Side-chain swaps in a minibinder for a bacterial DUF4143 domain-containing protein

The binder covers a surface of helices and neighbouring strands on the DUF4143 domain-containing protein. Its own strands run along the target's strand edge, while its helices rest on a largely hydrophobic patch bordered by charged residues.

Target sequence: MGHILENVVYLELLRRGYDVFVGKVDELEVDFVAMEPKKTIYYQVAASVRDETTLKRELTPLQKITDHYPKIILTLDEDPEADYEGIRRINVLDWLIGTIE

Starting binder, 64 residues: QYLELTPAKKRKITKGQKRLLAAVYSGKKSKAQLDAMLRKIIETGDPDVVEVIEEEEVTIVIPQ

Modelled complex:
């Protein structure tokens, strides 16, 4: 099944020079793990996380990863950037335009 | 507990996705214009596949 938003994020991560993987921790999927020598960033991608159940579902896999590499949720939501105990929720277009991590 | 990494799987790249990214990289579109383009691509399903990316399936396991 195609995930249009996920593919746009995937292509941009490749353009930024990362090796890109799908992660799995405790049967939970992490949409993207972007890796370069000495750098790792974890990404979840969703259309929206304004729904509390959806937000928790996107946060949970990232919360299970014990390292301190950046953890980011990319969405279409126009709300200001949010922070959930170090996990950042960022508008995906701001991310694409601003070349932020 | 372990973190397993697999290569990003087979992905069908479409004309709409490439056009959106080209618009982003051009620097000529406002955020509102890009948002409208992206939402339209999502709504229409973006059927015109122009490239397929496949990765070898290799699993990397990282202890947590």
């Amino acid at each position: 099944m195609g995930h249009i938003l996920e593919n746009v994020v995937y292509l941009e991560l490749l353009r930024r020079g990362y090796d890109v993987f799908v992660g799995k921790v405790d049967e939970l999927e992490v949409d993207f793990v972007a890796m370069e020598p000495k750098k790792t960033i974890y990404y979840q991608v969703a259309a929206s996380v304004r729904d509390e159940t959806t937000l928790k579902r996107e946060l949970t896999p990232l919360q299970k990863i014990t390292d301190h590499y950046p953890k980011i949720i990319l969405t279409l939501d126009e709300d200001p950037e949010a922070d959930y105990e170090g996990i950042r929720r960022i508008n995906v277009l701001d991310w694409l335009i601003g070349t932020i991590e | 507990q372990y973190l397993e990494l697999t290569p990003a799987k087979k992905r069908k790249i479409t004309k709409g996705q490439k056009r959106l990214l080209a618009a982003v990289y051009s620097g000529k579109k406002s955020k509102a214009q890009l948002d409208a383009m992206l939402r339209k691509i999502i709504e229409t399903g973006d059927p015109d596949v122009v490239e397929v990316i496949e990765e070898e399936e290799v699993t990397i396991v990282i202890p947590q």

All structures and binding effects here are computed and would need testing by experiment. Each design is made from, and compared with, the best design so far. Swapped residues are the binder's, and the residues they touch are the target's.

1. Lys12 to Gln and Lys31 to Asp. Lys12's backbone hydrogen-bonds to Asn7; Lys31 forms salt bridges with Glu78 and Asp94 and touches Leu93 and Ile97. The swaps are predicted to leave a poorer binder. Gln12 keeps the backbone bond, but Asp31 loses those contacts and probably repels Asp94.

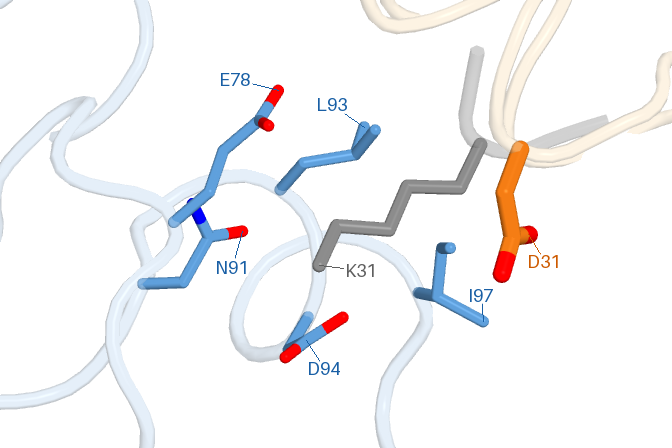
Lys31 (gray) to Asp (orange), near target Glu78, Leu93, Asp94 and Ile97 (blue). Only one of the repeated predictions is pictured each time, with dashes for its possible hydrogen bonds; some don't hold up in repeat predictions, and the text doesn't count them.

2. Thr6 to Met and Tyr25 to Ala. Thr6 pairs backbones with Val22; Tyr25 hydrogen-bonds to Glu12 and Arg15. The variant's predicted affinity is about maintained. Met6 preserves the pairing, which needs only main-chain atoms. Ala25 loses contact, suggesting that the tyrosine's bonds add little.

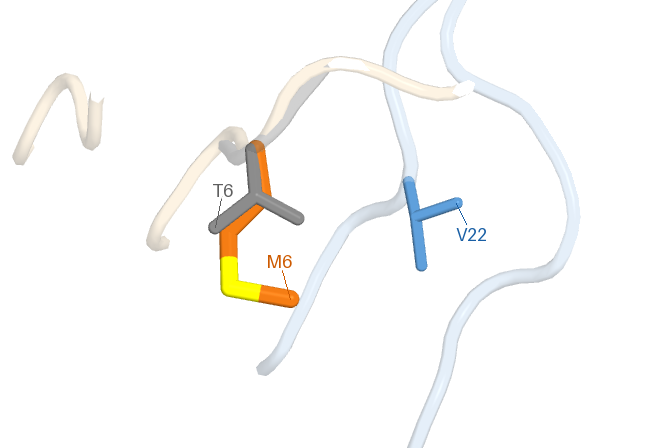
Thr6 to Met, beside target Val22.

3. Arg11 to Leu, Leu20 to Tyr and Lys31 to Ile. Arg11 hydrogen-bonds to Asn7 and lies against Tyr10 and Phe32, Leu20 touches Val8, and Lys31 bridges to Glu78 and Asp94. If these are introduced, binding is expected to weaken greatly. Leu11 retains only Tyr10, Tyr20 still meets Val8, and Ile31 touches only Ile97. Lost polar bonds and packing may both contribute.

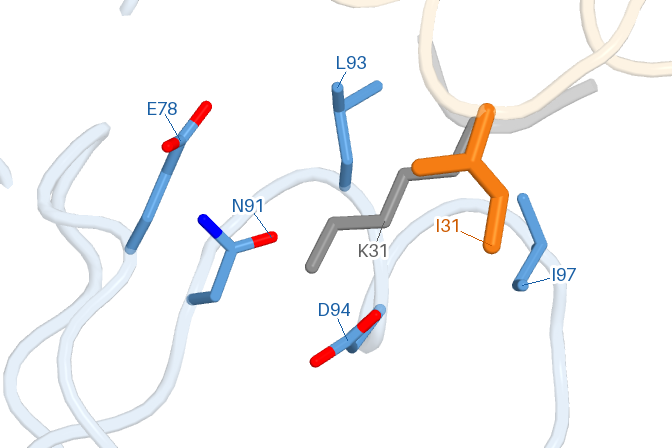
Lys31 to Ile, near target Glu78, Leu93, Asp94 and Ile97.

4. Glu4 to Gln, Ala8 to Val and Ile42 to Val. Glu4 and Ala8 pair backbones with Lys24 and Val20, respectively; Ala8 also touches Tyr10, and Ile42 meets target Ile4. In the model, this variant seems to bind about as strongly. Gln4 stays paired. Val8 adds packing against Phe21 and Phe32 but loses its backbone bond, while Val42 only grazes the target, so gains and losses may cancel.

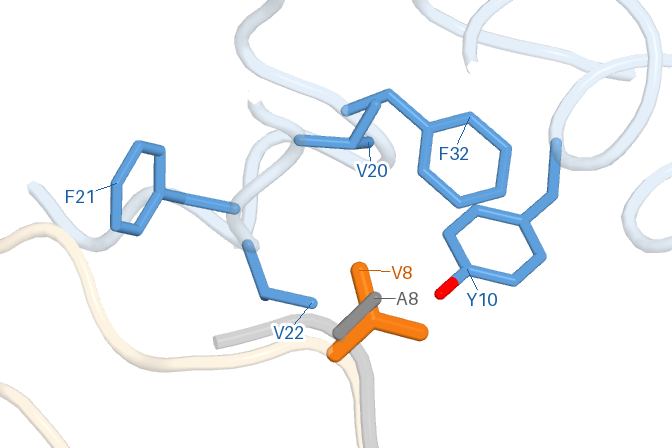
Ala8 to Val, among target Tyr10, Val20, Phe21 and Phe32.

5. Gln17 to Glu and Tyr25 to Arg. Gln17 rests against Asn7 and Val8; Tyr25 bonds to Glu12 and Arg15. The swaps are predicted to make a better binder, and both are carried forward. Glu17 adds a hydrogen bond to Asn7 and contact with target Ile4. Arg25 lies against the like-charged Arg15, so Glu17 is the likelier contributor, though neither is tested alone.

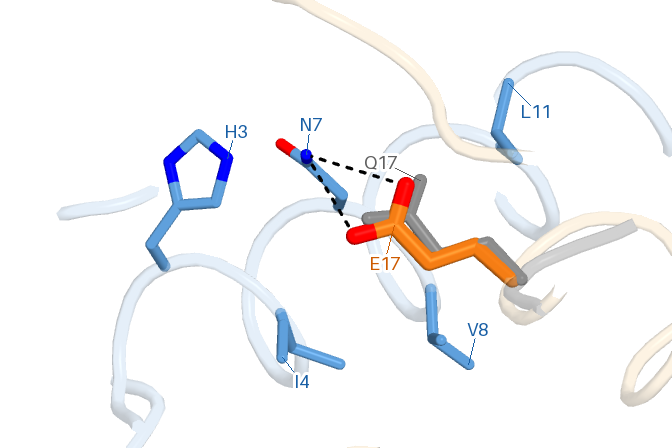
Gln17 to Glu, beside target Ile4, Asn7 and Val8.

6. Lys18 to Glu, Leu34 to Ala and Ile60 to Val. Lys18 has no lasting contact, Leu34 touches Ile97, and Ile60 touches Phe21. The variant's computed affinity decreases sharply. Glu18 remains out of contact, Ala34 merely brushes Leu93, and Val60 leaves Phe21. The shorter side chains probably leave hydrophobic surface uncovered.

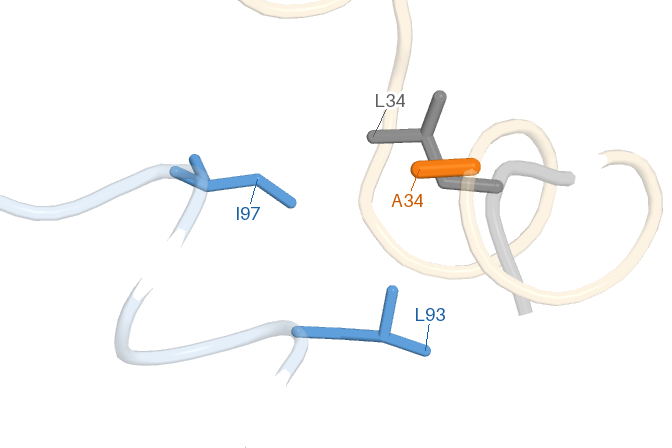
Leu34 to Ala, near target Leu93 and Ile97.

7. Leu5 to Gln, Ile13 to Val and Glu17 to Arg. Leu5 sits against Phe21 and Val33, Ile13 against Asn7 and Leu11, and Glu17 bonds to Asn7. With these swaps, binding is expected to weaken greatly. Arg17 keeps the bond, but Gln5 loses contact and Val13 hardly reaches Leu11. The binder settles differently and unpairs from Lys24, plausibly because hydrophobic anchors are lost.

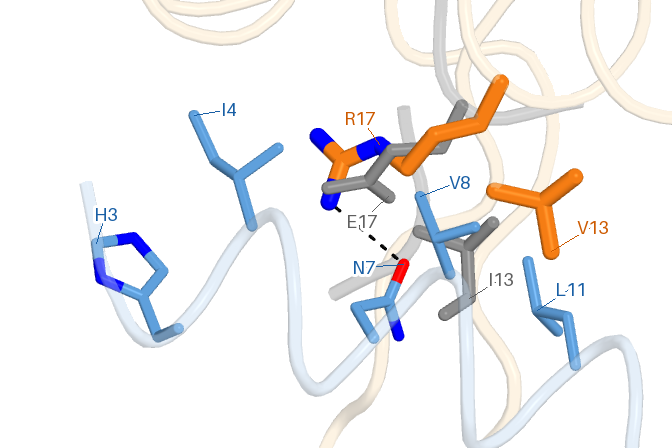
Glu17 to Arg and Ile13 to Val, near target Ile4, Asn7, Val8 and Leu11.

8. Ile41 to Met and Thr59 to Val. Ile41 touches target Ile4; Thr59 has no stable partner. The modelled variant seems to bind about as strongly as the best design so far. Met41 covers the same residue and Val59 stays clear of the target, suggesting that either hydrophobic side chain serves at 41.

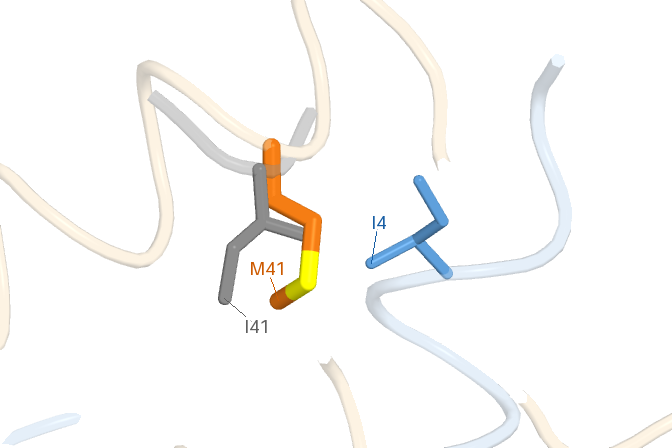
Ile41 to Met, beside target Ile4.

9. Glu17 to Tyr and Asp35 to Ile. Glu17 bonds to Asn7 and touches target Ile4 and Val8; Asp35 touches Leu93 near the like-charged Glu78. The swaps are predicted to leave a far poorer binder. It cannot be placed reliably, so new contacts are unknown. A ring at 17 may crowd the target helix.

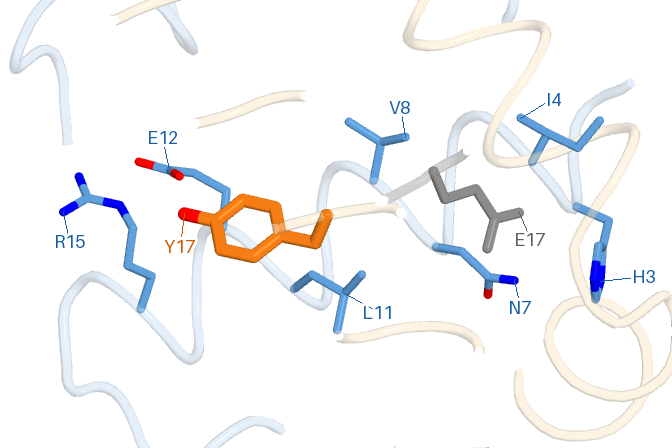
Glu17 to Tyr, overlaid on the earlier pose near target Ile4, Asn7 and Val8.

10. Glu17 to Val and Gln64 to Tyr. Glu17 hydrogen-bonds to Asn7, and Gln64 to Thr66. The variant's predicted affinity falls steeply. No dependable binding arrangement emerges. Valine's side chain cannot hydrogen-bond, which may matter, but the swap at 64 could share the blame.

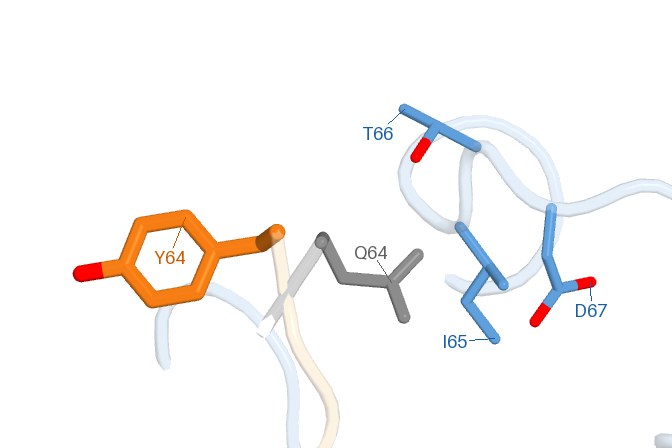
Gln64 to Tyr, overlaid on the earlier pose near target Ile65, Thr66 and Asp67.

11. Pro7 to Arg, Leu20 to Phe and Lys31 to Trp. Pro7 skims Val20, Phe21 and Val22, and Leu20 touches Val8. Lys31 bridges to Asp94 and touches Leu93 and Ile97. If these are introduced, binding is expected to improve, so all are kept. Arg7 forms a salt bridge with Asp19 and rests on Phe21, while Phe20 extends to Leu96. Trp31 covers Glu78 and Leu93 and hydrogen-bonds to Asp94. Any of these could help; like lysine, and unlike aspartate or isoleucine, tryptophan offers both nonpolar surface and a side-chain hydrogen-bond donor.

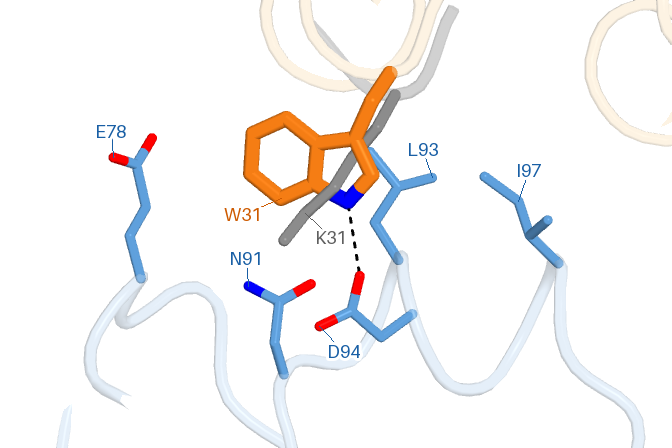
Lys31 to Trp, near target Glu78, Leu93 and Asp94.

12. Gln1 to Tyr and Tyr2 to Trp. Gln1 touches Val25 and bonds to Lys64's backbone; Tyr2 grazes Lys24, Val25 and Asp26. In the model, this variant seems to bind less strongly. Tyr1 spreads to Ile65 and Thr66, and Trp2's backbone bonds to Asp26. However, binder Gln64 loses its bonds to Thr66, perhaps displaced by Tyr1.

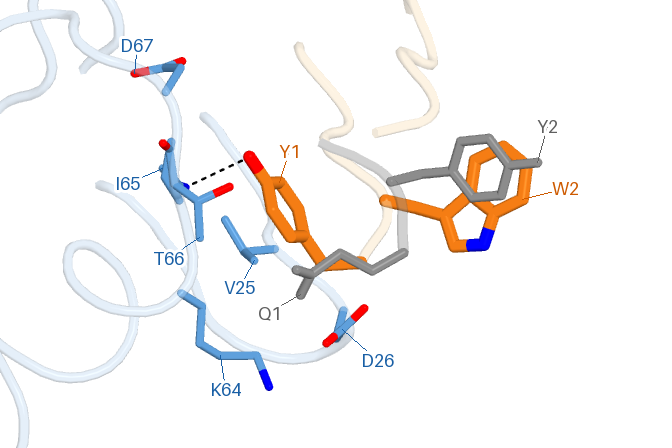
Gln1 to Tyr and Tyr2 to Trp, near target Val25, Asp26, Lys64, Ile65 and Thr66.

13. Glu4 to Met, Glu17 to Lys and Leu21 to Arg. Glu4 pairs with Lys24, Glu17 bonds to Asn7, and Leu21 covers Val8 and Leu11. The swaps are predicted to leave a much poorer binder. Its placement is too uncertain to read contacts, but positive charges facing this mostly hydrophobic helix are a plausible cause.

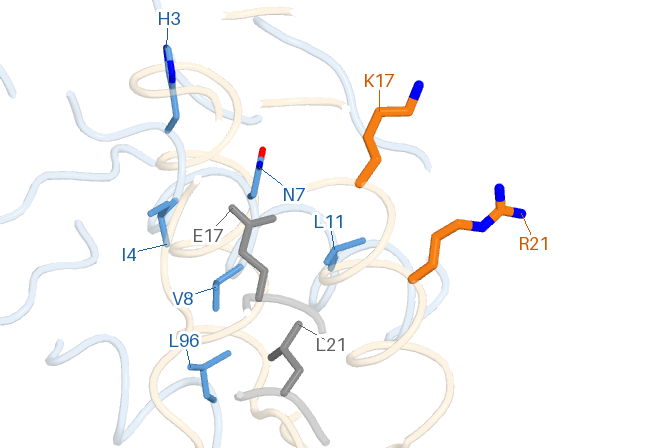
Glu17 to Lys and Leu21 to Arg, overlaid on the earlier pose near target Asn7, Val8 and Leu11.

14. Ala8 to Gly, Phe20 to Trp and Glu55 to Ile. Ala8 brushes Val20, Phe20 covers Val8 and Leu96, and Glu55 hydrogen-bonds to Tyr10. The variant's computed affinity decreases greatly. Gly8 loses contact, Trp20 also reaches Leu93, and Ile55 touches Tyr10 without bonding. The binder repositions, with residue 60 now pairing with Lys24. Extra bulk at 20, a looser loop or the lost bond could be responsible.

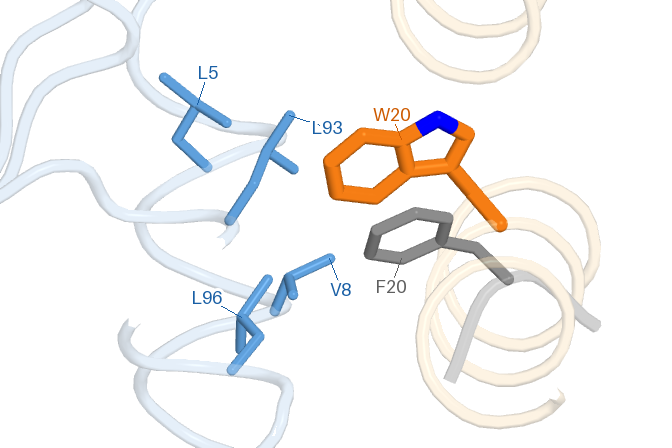
Phe20 to Trp, among target Val8, Leu93 and Leu96.

15. Asp35 to Glu, Asp46 to Leu and Glu55 to Asp. Asp35 lies near Glu78, Asp46 grazes target Ile4, and Glu55 bonds to Tyr10. With these swaps, binding is expected to weaken. Each new residue keeps its predecessor's contacts, which leaves the decline unexplained.

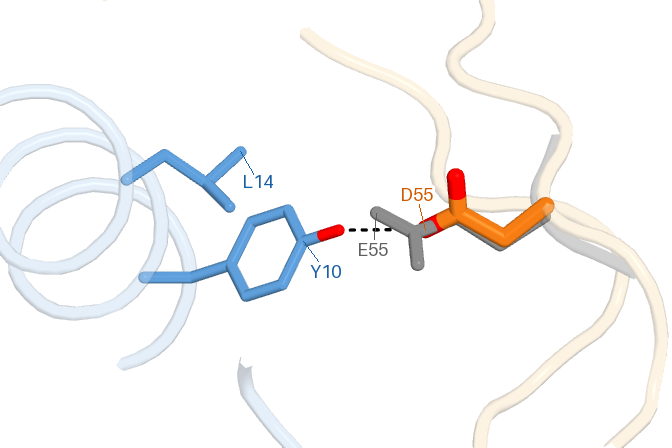
Glu55 to Asp, near target Tyr10 and Leu14.

16. Glu4 to Ile, Ile41 to Leu and Glu55 to Gln. Glu4 pairs with Lys24, Ile41 touches target Ile4, and Glu55 bonds to Tyr10. The modelled variant seems to bind more strongly and becomes the best design so far. Those contacts persist, while binder Leu3 gains Ile65 and binder Val24 gains Ile97. Isoleucine's preference for strands may help, but no swap is isolated.

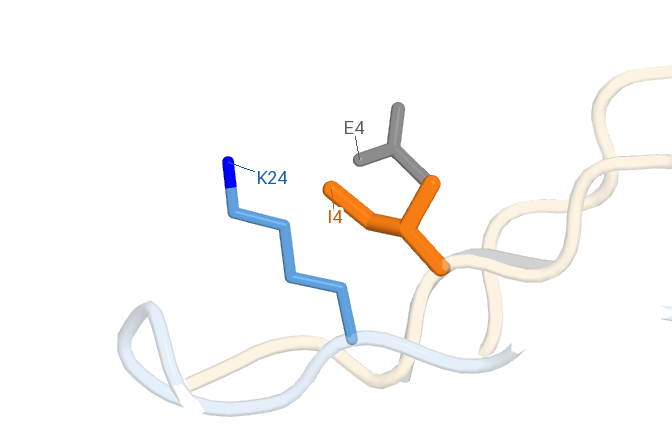
Glu4 to Ile, beside target Lys24.

17. Leu38 to Phe, Asp46 to Leu and Gln55 to Glu. Leu38 touches Leu76, Asp46 brushes target Ile4, and Gln55 bonds to Tyr10. The swaps are predicted to leave a poorer binder. Phe38 additionally reaches target Leu5, Val8, Val92 and Leu96, but Leu46 and Glu55 lose contact. Those losses may outweigh the packing, or the ring may fit too tightly.

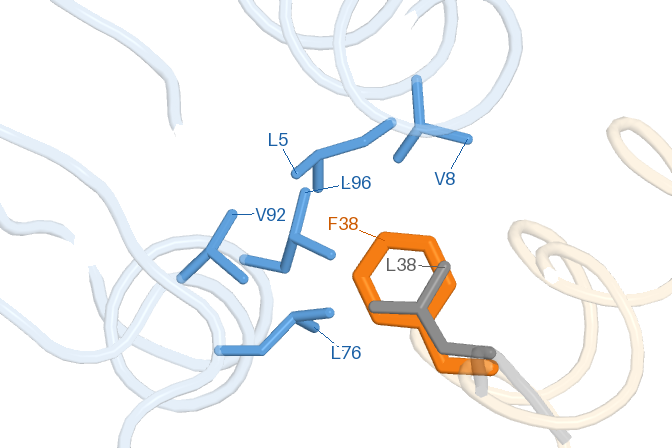
Leu38 to Phe, among target Leu5, Val8, Leu76, Val92 and Leu96.

Design 16 is the best overall. It combines the swaps of designs 5, 11 and 16 and is predicted to bind far better than the start, with a confidently modelled interface.

Final binder: QYLILTRAKKRKITKGEKRFLAAVRSGKKSWAQLDAMLRKLIETGDPDVVEVIEQEEVTIVIPQ

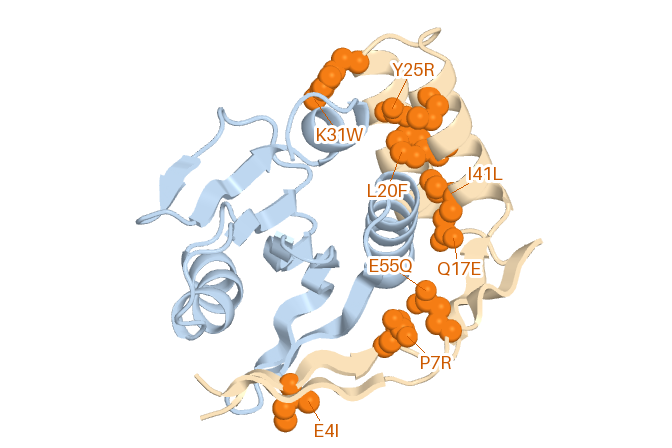
The final complex, with the target pale blue, the binder pale orange and side chains that differ from the start as orange spheres.

The predictions favor a binder whose backbone at 4 and 6 pairs with target Val22 and Lys24, with some freedom in those side chains. They favor hydrophobic residues at binder positions 5 and 60 over target Phe21, and at 13, 20, 21, 24, 34, 38, 41 and 42 over the patch including target Ile4, Val8, Leu11, Leu76, Leu93, Leu96 and Ile97. Among polar partners, they favor binder Arg11 and Glu17 at Asn7, Arg7 at Asp19, Trp31 at Asp94, Gln55 at Tyr10 and Gln64 at Thr66.

Because swaps come in groups, the cautions are inferences. The predictions disfavor shrinking the hydrophobic anchors or making them polar, placing an acid at binder position 31, and replacing binder Glu17 with Arg, Lys, Tyr or Val. Bulk alone does not appear to suffice: Phe at 20 belongs to an improved design, whereas Tyr or Trp there, Phe at 38 and larger rings at the N-terminus all accompany weaker predicted binding.